User: The target is the E1B protein, small T-antigen, of human mastadenovirus E.

Target sequence: MEIWTVLEDFHKTRQLLENASNGVSHLWRFCFGGDLAKLVYRAKQDYREQFEDILRECPSLFDALNLGHQSHFNQRISRALDFTTPGRTTAAVAFFAFIFDKWSQETHFSRDYQLDFLAVALWRTWKCQRLNAIPATCRYSR

Starting binder: SSLIKEIIQLIELVSKFKERKKKGILSKEEEKNLLSILKDAYIDLAYEYKSSGGSSKKDKDEEKELLKQAYNLFKDVEQ

Co-folded model of the target and the binder:
Amino acid sequence: MEIWTVLEDFHKTRQLLENASNGVSHLWRFCFGGDLAKLVYRAKQDYREQFEDILRECPSLFDALNLGHQSHFNQRISRALDFTTPGRTTAAVAFFAFIFDKWSQETHFSRDYQLDFLAVALWRTWKCQRLNAIPATCRYSR
Amino acid sequence: SSLIKEIIQLIELVSKFKERKKKGILSKEEEKNLLSILKDAYIDLAYEYKSSGGSSKKDKDEEKELLKQAYNLFKDVEQ
Repeated sequence: MEIWTVLEDFHKTRQLLENASNGVSHLWRFCFGGDLAKLVYRAKQDYREQFEDILRECPSLFDALNLGHQSHFNQRISRALDFTTPGRTTAAVAFFAFIFDKWSQETHFSRDYQLDFLAVALWRTWKCQRLNAIPATCRYSR
Repeated sequence: SSLIKEIIQLIELVSKFKERKKKGILSKEEEKNLLSILKDAYIDLAYEYKSSGGSSKKDKDEEKELLKQAYNLFKDVEQ
């Protein structure tokens, strides 16, 4: 199952984020999570330092998350994402799973809300970058 | 076409949101934020519809009808 095929489907994208998160045990992921979730989880661990650096240089990202400002979040996150190869796409999804792990530690929002927010953001960002969308059709150009 | 599939997925997401709103699973803040998020996704698809030059007339007619269905669903959710 290719990662780009998964990203075309919101439900599969949401499941992939959840299954690659720290909220799913290592045993459960190994047995039931599927190969993509294991790959994304591994990328999340391998790129941890780089992801921490991005968050330190963009503190307004978590402000957008905590205020529910989707347009601001999408504008900021699009600069850090690259979907041009399967490997880069895996890293992009891993970054979303890393954000979910960090956000879940310090938010009053429910787990279902957080996953919905991030899955919609990932689905929209993937479409925008994959299609080389005109800036006027991107989530924050209005 | 790809856009038709994407609009159908949005309709399914808004329908699922309506069900969760009825069940009281989401806080008022979460409901407001998710509704805004789904409306932004609708706007993305509406702009893609308007800027798409390669679709057949049949596809354009179906895309338009699905966008109308989605719009009506949003109005229903907001009541």

Expert: All structures and binding effects here are model predictions, so experiments might show something different.

User: The first step swaps binder R to I at position 20. The arginine forms a salt bridge with target D116 and lies near target R14. What happens?

Expert: The swap is strongly disfavored by the calculation, and the binder has no reliable placement. Losing the salt bridge probably costs more than easing the repulsion from R14 saves.

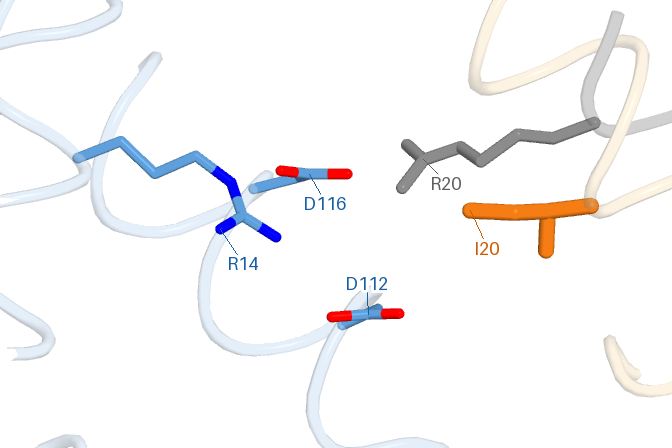
R to I at position 20, with the old side chain gray, the new one orange, and target R14, D112 and D116 blue. These views use one predicted model apiece and draw its polar contacts as dashes; the text counts only contacts that most of the models share.

User: What about I to A at position 37, in helix 2, which rests against target Q70, F117 and V120?

Expert: It outperforms the start in silico and becomes the incumbent. Alanine keeps only the Q70 contact, while binder E6 gains a salt bridge to target R124. Less bulk may let the helices settle better.

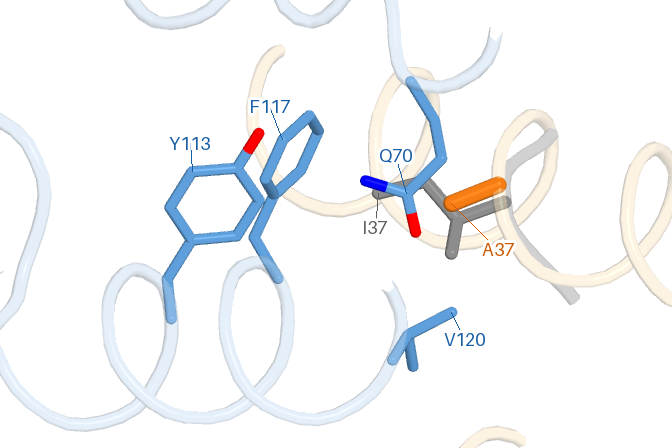
I to A at position 37, beside target Q70, F117 and V120.

User: Next is L to I at position 13, in helix 1, touching target F10 and W123.

Expert: Predicted binding is about the same, so leucine stays. Isoleucine reaches both aromatic rings, suggesting that either hydrophobic shape fits.

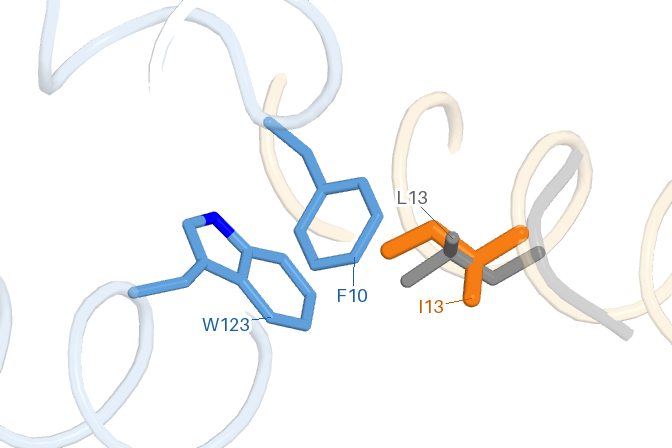
L to I at position 13, with target F10 and W123.

User: Now take E to D at position 6 with L to Y at position 26. In helix 1, E6 pairs with target R124 and touches K127; L26, in a loop, has no lasting contact.

Expert: The calculation finds little difference, and neither swap is kept. D6 pairs with target R130 but nears the like-charged E8. Y26 meets target Y113 and hydrogen-bonds to D116, and binder K-free position 20, still arginine, reaches target D112. The added contacts bring no evident benefit.

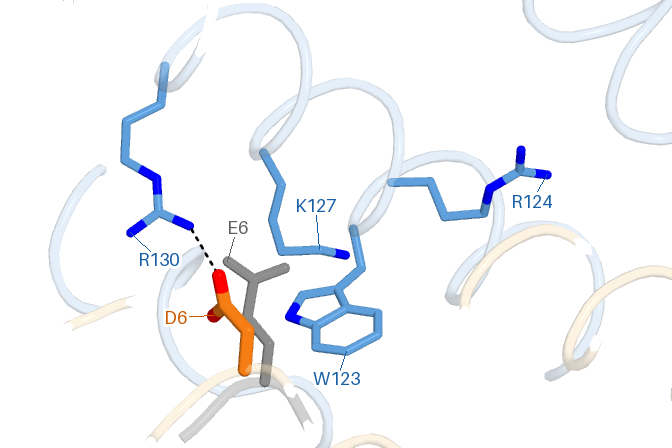
E to D at position 6, near target R124, K127 and R130.

User: How about N to F at position 33? This helix 2 asparagine touches target G68 and hydrogen-bonds to Y113.

Expert: The variant is predicted to bind far more weakly. The ring adds contacts with target L67 and F109, but the binder shifts, breaking its E6 bridge to target R124 and its Q9 bond to target F10. Accommodating the ring seems to disturb helix 1.

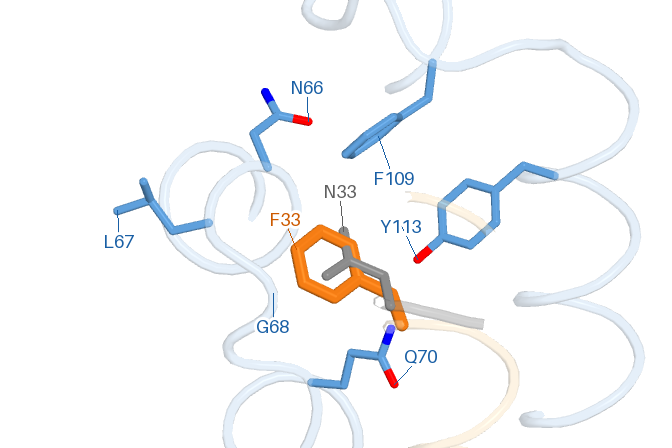
N to F at position 33, among target L67, G68, F109 and Y113.

User: This step combines Q to L at position 9 and D to H at position 40. Q9 hydrogen-bonds to the backbone of target E8 and F10, and D40 to target S71.

Expert: Together they underperform badly in silico. Leucine leans on target W123 but has no polar group for the backbone, and histidine only grazes target S71 and R124. Lost hydrogen bonds are a likely cause, though neither swap is isolated.

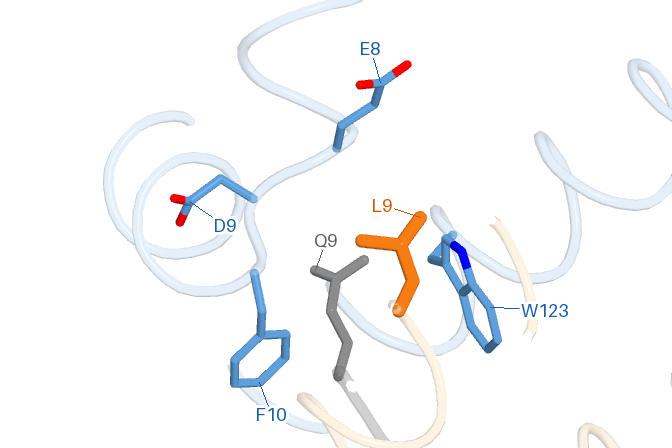
Q to L at position 9, with target E8, F10 and W123.

User: And D to Y at position 44, where helix 2 forms a salt bridge with target R124?

Expert: The calculation heavily disfavors it and finds no dependable bound arrangement. A bulky, neutral ring presumably cannot replace the carboxylate facing that arginine.

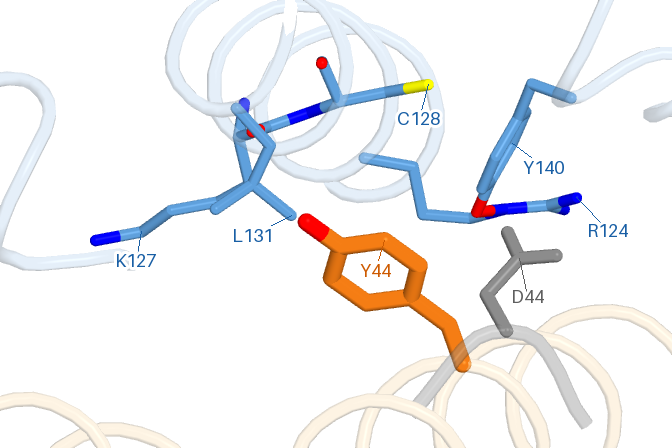
D to Y at position 44, near target R124, K127 and L131.

User: Suppose E to D at position 6 comes with R to K at position 20. The old residues pair with target R124 and D116, respectively.

Expert: This design is predicted to bind more tightly, and both swaps join A37 in the incumbent. D6 bridges to target K127 and R130, and K20 to target D112 and D116, although each also has a like charge nearby. Richer charge pairing may explain the gain, but neither swap can take the credit alone.

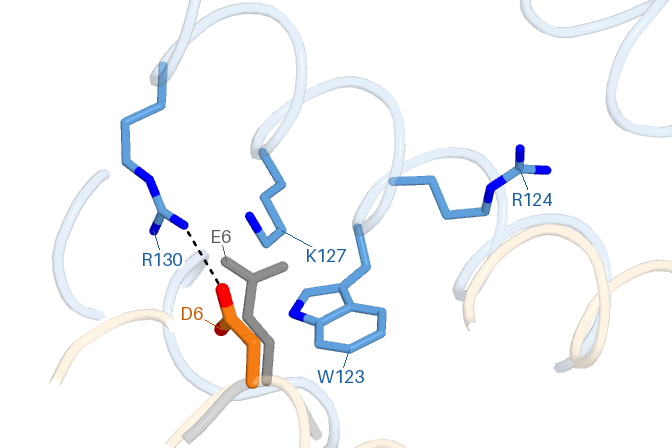
E to D at position 6, beside target W123, K127 and R130.

User: What of L to V at position 10 plus E to Q at position 29? L10 brushes target W123, while E29 hydrogen-bonds to target H108 and touches F109.

Expert: They come out level in silico, and the incumbent stands. Valine sits against target W123 as binder L13 loses that contact, and Q29 retains only target F109. The gains and losses may be minor or may cancel.

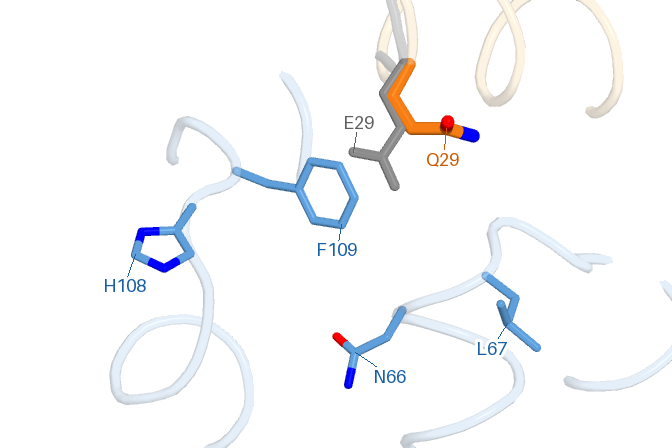
E to Q at position 29, with target H108 and F109.

User: Consider Q to Y at position 9 with E to I at position 30. Q9 bonds to the backbone of target E8 and F10. E30, in helix 2, bonds to that of target S110 and lies against F109 and Y113.

Expert: Predicted binding is much weaker, with no trustworthy model of the complex. Both swaps remove groups that grip the target backbone, so either could be responsible.

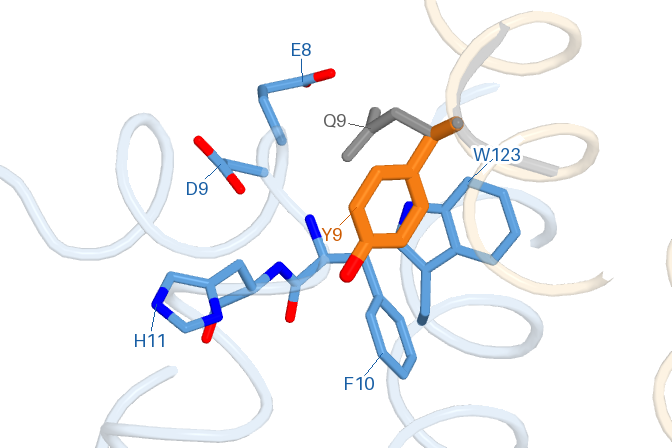
Q to Y at position 9, laid onto the earlier design's pose near target E8, F10 and W123.

User: Does D to N at position 40 matter, given the aspartate's hydrogen bond to target S71?

Expert: The prediction hardly moves, and D40 stays. Asparagine only skims S71, and binder D6 loses its bridge to target R130, so neither interaction looks essential.

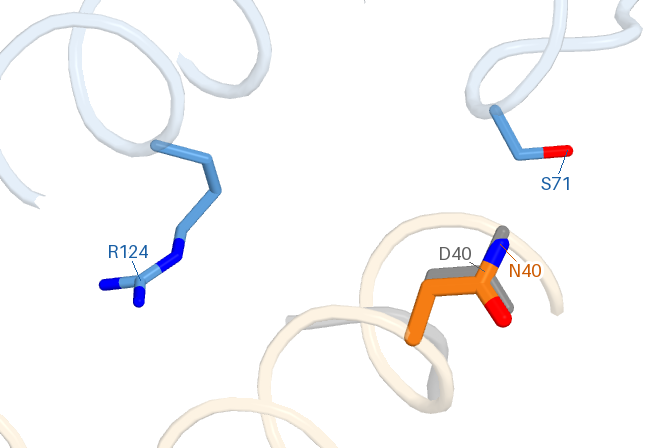
D to N at position 40, beside target S71 and R124.

User: Next comes E to F at position 30, replacing the glutamate that contacts target F109, S110 and Y113.

Expert: It underperforms by a wide margin in silico, leaving the binding geometry uncertain. Aromatic neighbors apparently cannot make up for the lost hydrogen bond to S110.

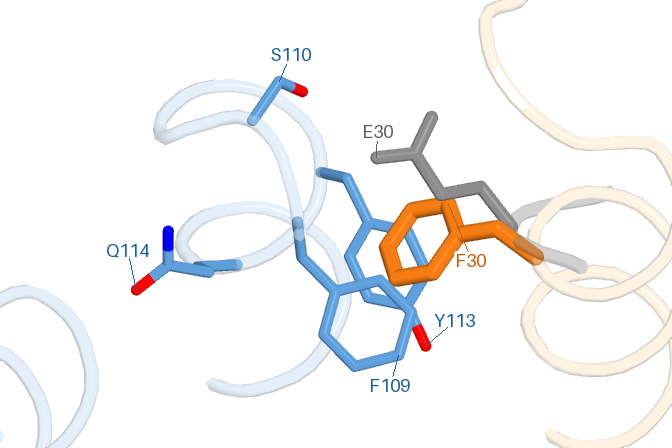
E to F at position 30, laid onto the earlier design's pose by target F109, S110 and Y113.

User: What if K to S at position 5 accompanies N to F at position 33? K5, in helix 1, scarcely reaches target E8, and N33 contacts target G68 and Y113.

Expert: The calculation rates this about even, so neither is kept. S5 has no steady partner. F33 again reaches target L67 and F109, while binder A37 and D40 lose their contacts. The ring is tolerated this time, but positions 5, 6 and 20 all differ from before, so the reason is unclear.

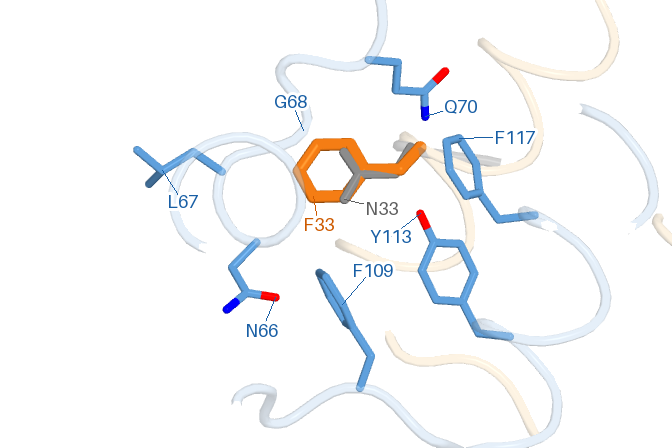
N to F at position 33, with target L67, Q70, F109 and Y113.

User: How does E to G at position 30 fare, removing the side chain beside target F109, S110 and Y113?

Expert: It is sharply disfavored by the calculation, and no convincing complex emerges. Glycine offers neither the packing nor the hydrogen bond, and may also loosen helix 2.

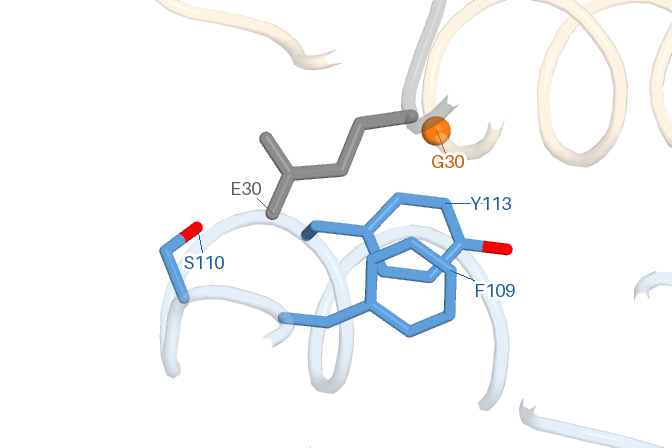
E to G at position 30, near target F109, S110 and Y113.

User: Take D to N at position 6 with E to Q at position 30. D6 pairs with target K127 and R130, and E30 bonds to target S110.

Expert: The pair is predicted to bind much more weakly. The amides preserve the packing, but the salt bridges and the S110 bond disappear, as does the bond from binder E29 to target H108. Negative charge probably matters at one or both positions.

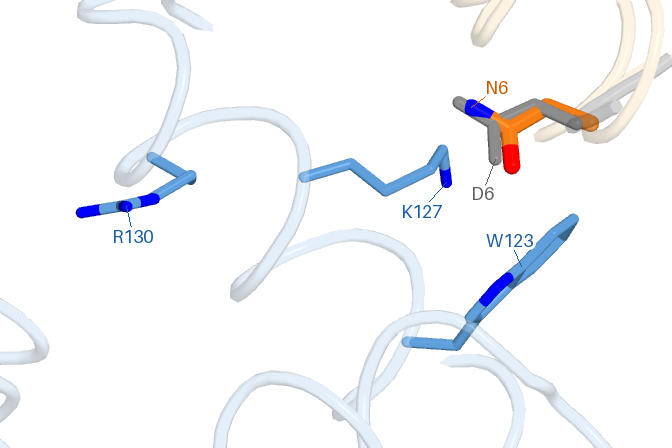
D to N at position 6, with target W123, K127 and R130.

User: And A to L at position 37, where alanine touches only target Q70?

Expert: Leucine underperforms the incumbent in silico. It reaches target F117 and V120, as isoleucine does, and binder D40 loses its bond to target S71. Both larger residues trail alanine, which suggests that space is tight.

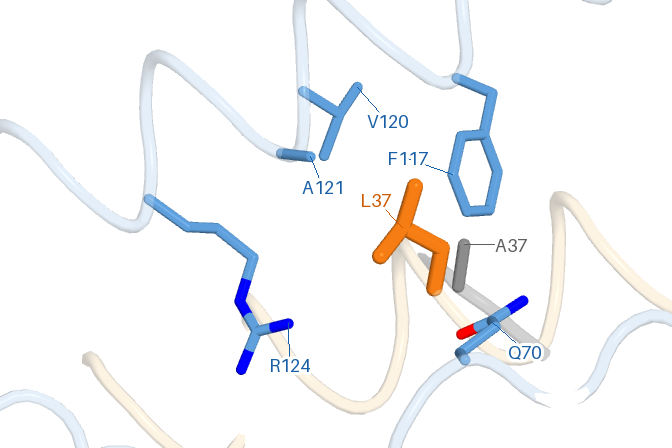
A to L at position 37, beside target Q70, F117 and V120.

User: What about E to D at position 48, a helix 2 residue in faint contact with target L131?

Expert: Computed binding is essentially unchanged, so E48 remains. Aspartate gains a salt bridge to target R139, perhaps too peripheral to matter.

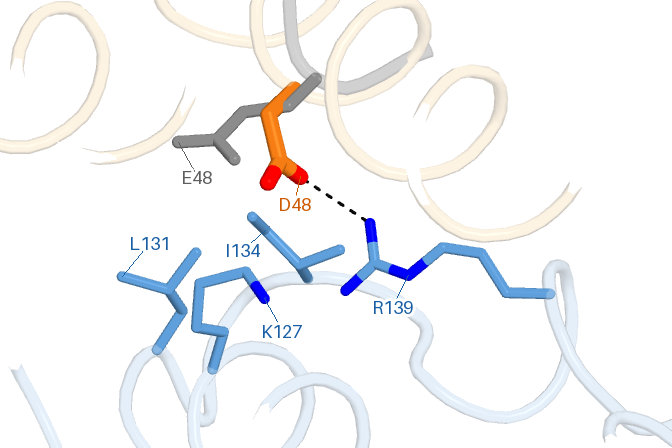
E to D at position 48, near target L131 and R139.

User: Which design is best overall, and what does this target want?

Expert: The incumbent, which far outperforms the start in silico and has a confidently modelled interface. It carries E to D at position 6, R to K at position 20 and I to A at position 37.

Final binder: SSLIKDIIQLIELVSKFKEKKKKGILSKEEEKNLLSALKDAYIDLAYEYKSSGGSSKKDKDEEKELLKQAYNLFKDVEQ

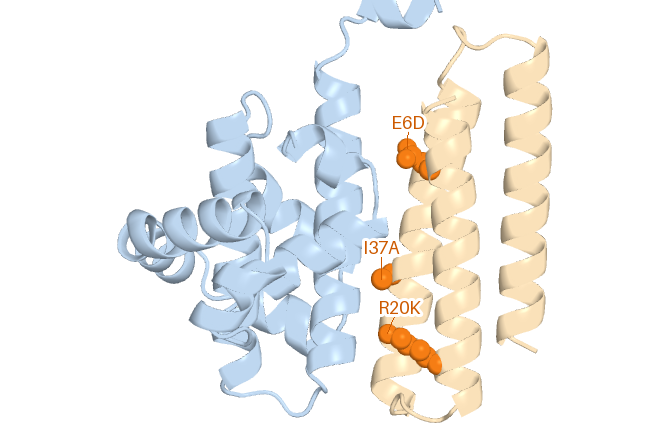
The final complex, with the target pale blue, the binder pale orange and the changed side chains as orange spheres.

The predictions favor complementary charges: on the binder, an aspartate at 6 facing target K127 and R130, a basic residue at 20 facing target D112 and D116, and an aspartate at 44 facing target R124. They also favor glutamate at 30 for the backbone of target S110, and probably glutamine at 9 for that of target E8 and F10, though position 9 is never changed alone.

Binder position 37 does best when small, position 13 accepts leucine or isoleucine against target F10 and W123, and asparagine is the safer choice at 33. Conservative swaps at 10, 29, 40 and 48 make little predicted difference. The calculations argue against adding bulk at 37, removing the side chain at 30, or trading the charged anchors at 20, 30 and 44 for hydrophobic or aromatic residues.